Interviewer: The target is ribosomal protein uL18 from Verrucomicrobiota: MKLSKKKELSQKRRWRIRKKVNGTGDRPRVCVRFTNKNIHAQCIDDEKSHTLLGIATTHSDYKDILPNVGGAEKFGSAFGSKIKGAGVSSIVFDRAGRKYHGCVKAFADALRKEGLQF

The starting nanobody, numbered sequentially along its chain, is: QVKLQESGGGLVQPGGSLRLSCASSVPNSSFHNRGWYRQAPGKQRELVAGIFSSGGTDYADSVKGRFTISRDDAKNTVFLQMNSLTTEDTAVYYCNAVLLYGYYLDKYWGQGTQVTVSS

Computed backbone of the complex, before any changes:
């Protein structure tokens, strides 16, 4: 069993993880991605397989926010406020298997400070 | 153009009940959620109850067990059944609807209906 089977098993693991972290319209899944230059965040309804809300530092509204701990806090506050403004109070936070520290923690803590429950 | 129209407000004694209605000019299924907010004099507008297209509901802690949100999708209407009213429930009640477009969102509001709880 070589490289192709290893890829298949890895895909099945990712699918199982996503099944366990499942968002709905009333309790959507929030995920965040930090790249070298940018931050992207989405609020996802997995039952309908579509994004309900999203923001990114590539957008002019957020272009000054850097992908570091301070930026993650600012970005999390902005996204948390947007989610609350859309009438959503409860979410499922998706760490995508990452440890709960650094930028991911700062982002999540900011969401909680905005009043989101998870 | 989305239009929301509330009805059912009025004067009621403490312990009484009222049922608010809010009709939409477009189908309920067009929105991510519908809801009721209220604003008492000198206070900020606060969420009272919400109903999502999924059927899920959400309530403010102060109204849980006393208020029930429901909808009639055939009539594009949401309702708020308000029981065991107290003077603390006196406010202008606004119905609300939210459309989500990923980066953008639209919120629509009715003109409001006064609910007064007084002996």

Where does it sit?

Designer: Across the target's Thr51–Ile55 strand, the helix bearing Lys82 and Ala86, and loops around Gly25, His59 and Gly87. All structures and binding outcomes here are computed predictions, not measurements.

Interviewer: The first candidate has two mutations, N33R and L105V. The binder's Asn33, in CDR1, hydrogen-bonds to the target's Ala86 backbone; Leu105, in CDR3, contacts Leu53, Lys82 and Ala86. How does binding shift?

Designer: Upward, in the prediction, making this the running best. Arg33 rests on Gly87, Val105 keeps Leu53 and Ala86, and the binder's Phe52 gains Gly87 and Val88. The fit may be closer, but neither mutation can be credited alone.

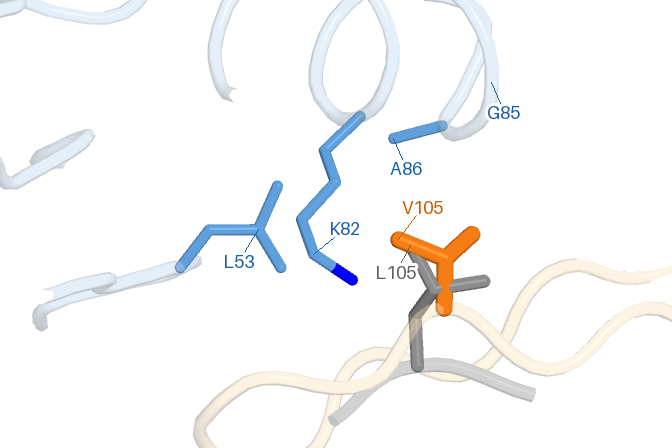
L105V beside target Leu53, Lys82 and Ala86, with the old side chain gray, the new orange and the target blue. Here and below, any dashes link polar atoms that lie close in one sampled model; the text follows the consensus of the predictions, so the two can differ.

Interviewer: His32, in CDR1, lies against the target's Gly25 and Leu52. Is H32D stronger or weaker?

Designer: Far weaker, as modelled, with no reliable pose. A short, charged side chain probably suits this largely nonpolar patch poorly.

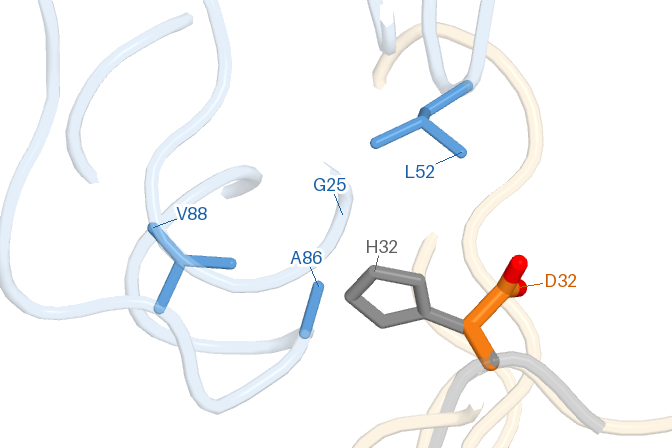
H32D overlaid on the earlier pose, near target Gly25 and Leu52.

Interviewer: Phe52, in CDR2, touches the target's Asp26, Gly87 and Val88. Does F52H hurt?

Designer: Yes, predicted binding suffers badly, and the placement becomes uncertain. Histidine's smaller, polar ring may cover that surface less well.

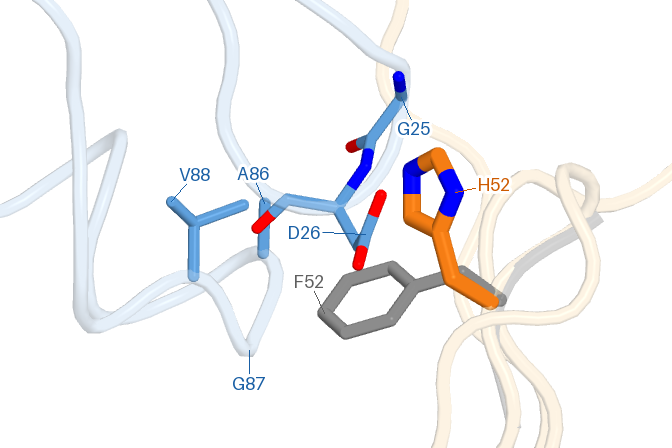
F52H overlaid on the earlier pose, near target Asp26, Gly87 and Val88.

Interviewer: Arg33 contacts the target's Gly87, and Ser54, in CDR2, hydrogen-bonds to Asp26. Does R33N with S54N leave binding unchanged?

Designer: No, computed binding drops sharply. With no trustworthy pose, contacts can't show which mutation is responsible.

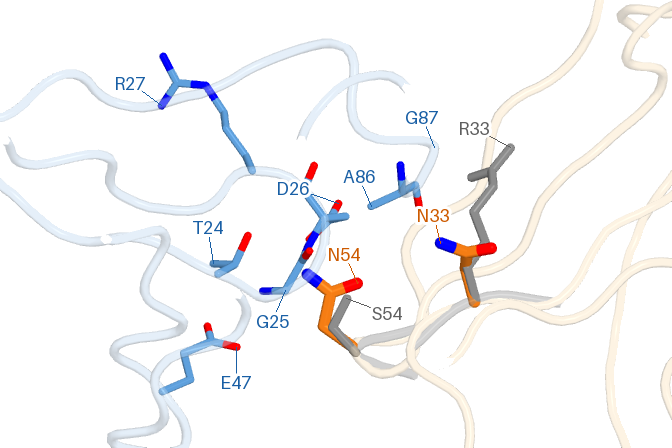
S54N and R33N overlaid on the earlier pose, near target Asp26 and Gly87.

Interviewer: Is H32Y worth synthesizing, given His32's contacts with the target's Gly25 and Leu52?

Designer: Likely so: predicted binding improves, and it becomes the running best. Tyr32 keeps both contacts, adds Ala86 and Val88, and hydrogen-bonds to Gly25's backbone. The larger ring seems to bridge the site, although the binder's Lys107 loses its bond to Gly85.

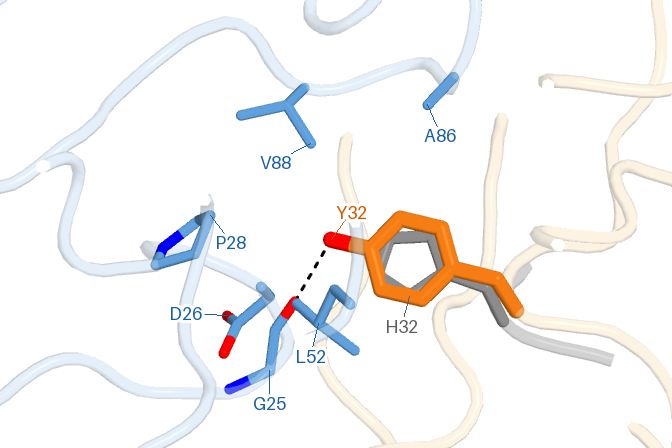
H32Y among target Gly25, Leu52, Ala86 and Val88.

Interviewer: Lys107, in CDR3, now only grazes the target's Gly85. How does K107Q shift binding?

Designer: It doesn't appreciably, by prediction, so lysine stays. Gln107 hydrogen-bonds to Gly85's backbone, but the binder's Gly102 loses its backbone bond to Gly54, perhaps offsetting that.

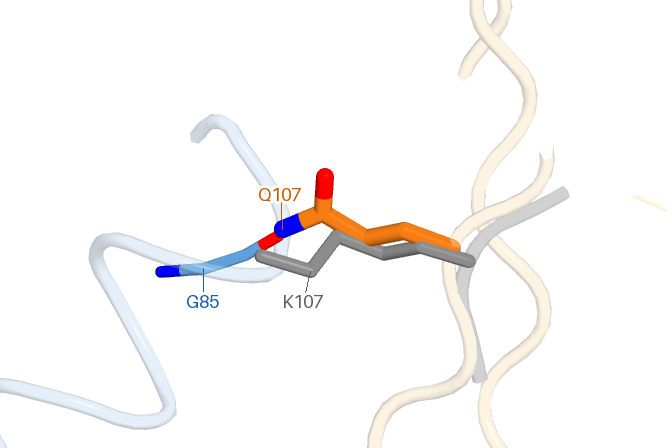
K107Q beside target Gly85.

Interviewer: Arg33 leans on the target's Gly87, while Gly102, in CDR3, pairs backbones with Gly54. Is R33K with G102A stronger or weaker?

Designer: Weaker, in the model. Lys33 adds a hydrogen bond to Gly87's backbone and Ala102 keeps the pairing, yet Tyr32 loses Ala86 and Phe52 loses Val88. Looser aromatic packing may be the cost, from either mutation.

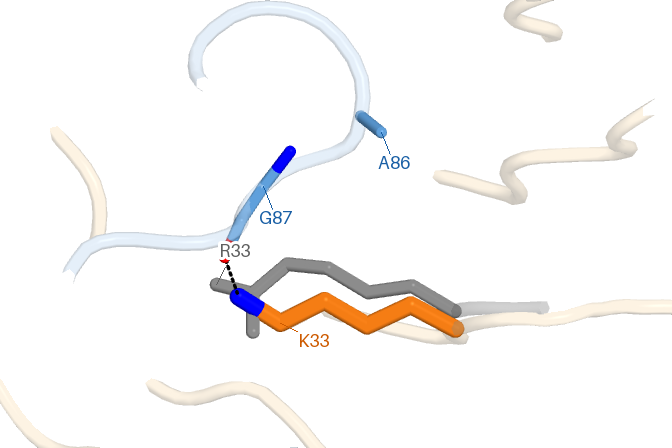
R33K beside target Ala86 and Gly87.

Interviewer: Does R33K with F52D hurt? Both original residues touch the target's Gly87, and Phe52 also meets Asp26 and Val88.

Designer: Yes, predicted binding suffers severely, with no dependable pose. Replacing a ring with a negative charge near Asp26 is a plausible cause, though it isn't tested alone.

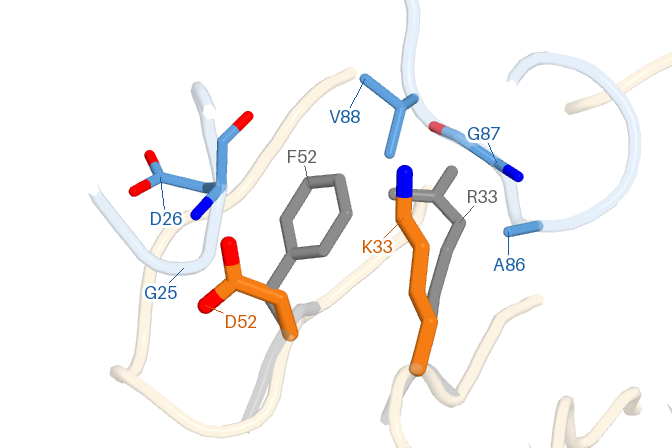
F52D and R33K overlaid on the earlier pose, near target Asp26, Gly87 and Val88.

Interviewer: Tyr32 spans the target's Gly25, Leu52, Ala86 and Val88. Does Y32T leave binding unchanged?

Designer: No, modelled binding falls steeply and the pose is uncertain. Threonine has a hydroxyl but presumably lacks the reach.

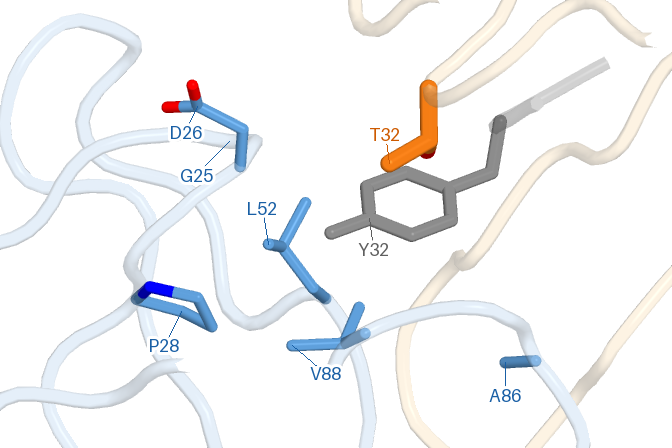
Y32T near target Gly25, Leu52, Ala86 and Val88.

Interviewer: Tyr101, in CDR3, has no lasting contact with the target. Is Y101D worth making?

Designer: Likely yes: it is predicted to bind better and becomes the running best. Asp101 makes no consistent contact either, but Gly102 gains a backbone bond to the target's Leu52, and Tyr103 a hydrogen bond to Asp61. The effect looks indirect, perhaps through loop shape.

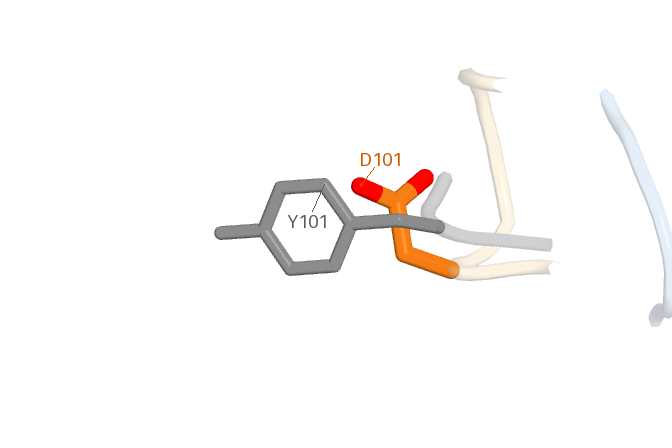
Y101D, with no target residue close enough to draw.

Interviewer: In this design Lys107 touches the target's Gly85 and hydrogen-bonds to its backbone. How does K107Q shift binding here?

Designer: Predicted binding holds level, so it isn't kept. Gln107 makes the same bond, and Arg33 gains one to Gly87's backbone. The positive charge at 107 appears dispensable.

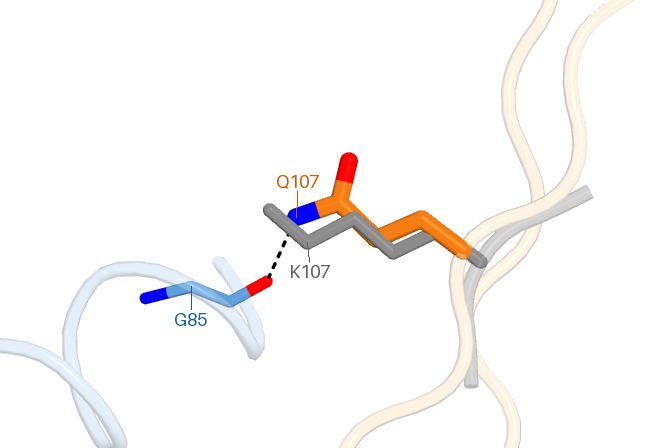
K107Q next to target Gly85.

Interviewer: Is Y32M, replacing the ring that links the target's Gly25, Leu52, Ala86 and Val88, stronger or weaker?

Designer: Much weaker, as computed. Met32 retains only Ala86, the Gly25 hydrogen bond disappears, and Val105 loses contact with Lys82. A flexible hydrophobic chain apparently can't substitute for the polar-tipped ring.

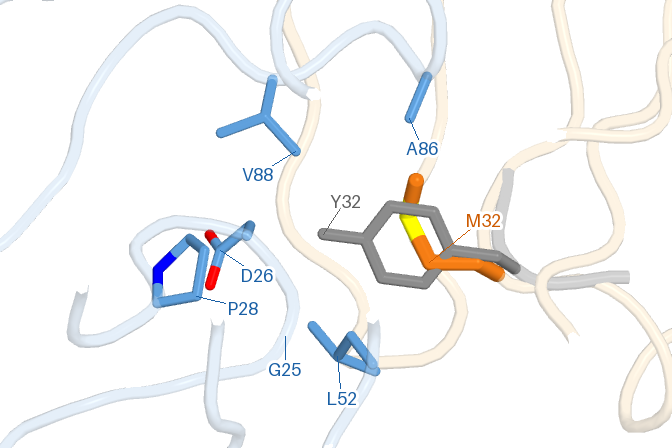
Y32M near target Gly25, Leu52, Ala86 and Val88.

Interviewer: In CDR3, Leu100 covers the target's Leu52 and Leu53, and Val105 meets Leu53, Lys82 and Ala86. Does L100V with V105L hurt?

Designer: Yes, predicted binding suffers. Both positions keep their partners, and Leu105 even adds Gly85, so the contacts don't explain the loss.

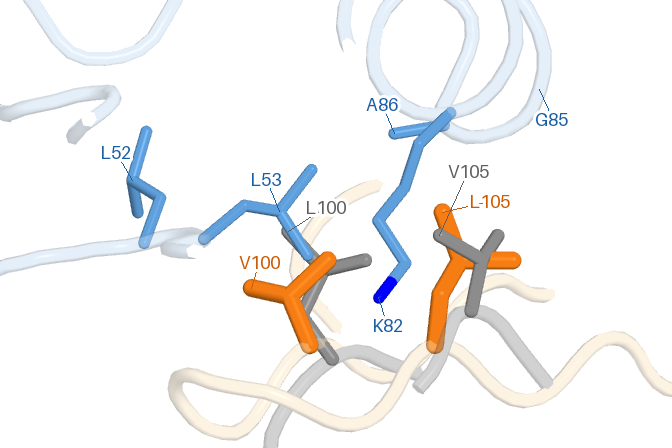
V105L and L100V against target Leu52, Leu53, Lys82 and Ala86.

Interviewer: Tyr32 hydrogen-bonds to the target's Gly25 amid its other contacts, and Arg33 sits on Gly87. Does Y32F with R33S leave binding unchanged?

Designer: No, expected binding drops heavily, without a credible pose. Losing tyrosine's hydroxyl, arginine's length or both could be responsible.

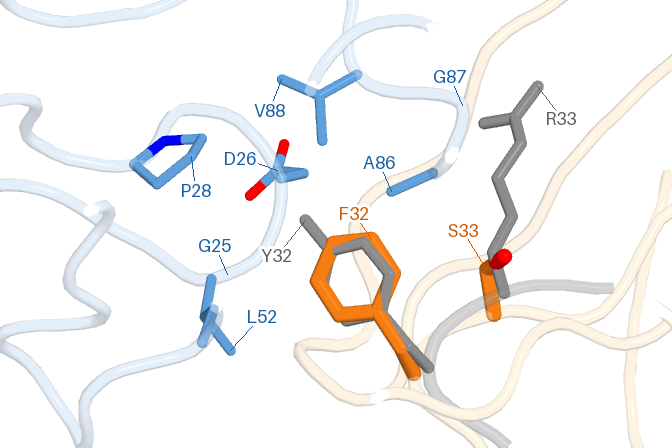
Y32F and R33S near target Gly25, Leu52 and Gly87.

Interviewer: Ser54 now just brushes the target's Gly25 and Asp26, while Lys107 bonds to Gly85. Is S54N with K107Q worth synthesizing?

Designer: Probably not; predicted binding looks unchanged. Asn54 settles against Gly25 and Asp26 and hydrogen-bonds to Asp26 and Glu47, while Gln107 keeps the Gly85 bond. Exposed bonds may gain little over water. This tolerance also suggests that R33N drove the earlier drop alongside S54N, though the background differs.

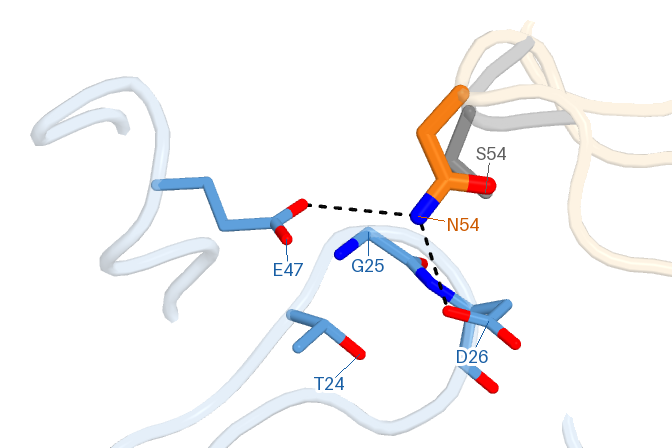
S54N beside target Gly25, Asp26 and Glu47.

Interviewer: How does binding shift with Y32V and K107Q, given Tyr32's reach from the target's Gly25 to Val88 and Lys107's bond to Gly85?

Designer: Far downward, in the prediction. Val32 merely skims Leu52, although Gln107 keeps its bond and the binder's Ser53 gains one to Lys48. Since K107Q alone is neutral, losing tyrosine is the likely cause.

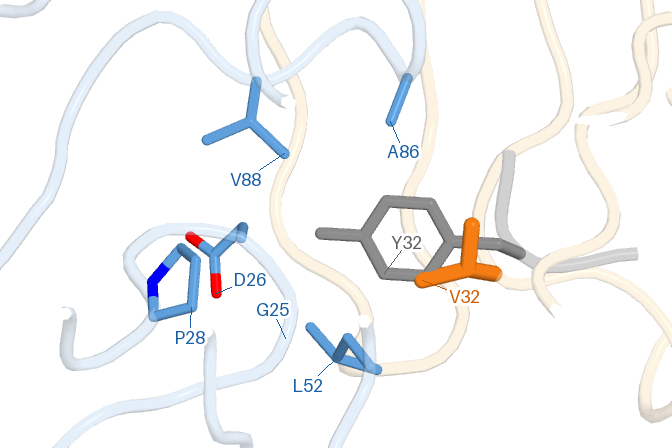
Y32V near target Gly25, Leu52, Ala86 and Val88.

Interviewer: Which design comes out best overall?

Designer: The one carrying H32Y, N33R, Y101D and L105V, predicted to bind far better than the start, with a confidently modelled interface: QVKLQESGGGLVQPGGSLRLSCASSVPNSSFYRRGWYRQAPGKQRELVAGIFSSGGTDYADSVKGRFTISRDDAKNTVFLQMNSLTTEDTAVYYCNAVLLDGYYVDKYWGQGTQVTVSS

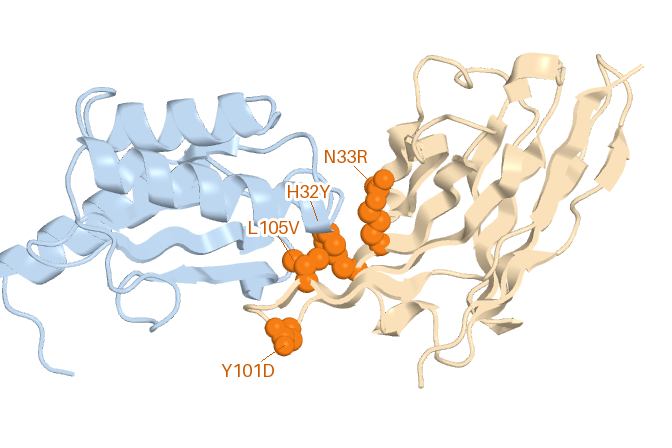
The final complex, with the target pale blue, the binder pale orange and the changed side chains as orange spheres.

Interviewer: What does this target want from a binder?

Designer: The predictions favor tyrosine at binder position 32, bridging the target's Gly25, Leu52, Ala86 and Val88, and phenylalanine at 52, covering Asp26, Gly87 and Val88. Arginine is preferred at 33, though it never changes alone.

In CDR3, they favor hydrophobic Leu100 and Val105 around the target's Leu53, Gly102 pairing with the strand, and aspartate over tyrosine at 101. Val98 on Ala86 and Tyr103 against Ile55, His59 and Tyr62 also carry the interface, but alternatives are untested. Position 107 accepts lysine or glutamine, and 54 appears to accept serine or asparagine.

The predictions argue against small or non-aromatic residues at 32, polar replacements at 52, and assuming that an extra hydrogen bond improves predicted binding.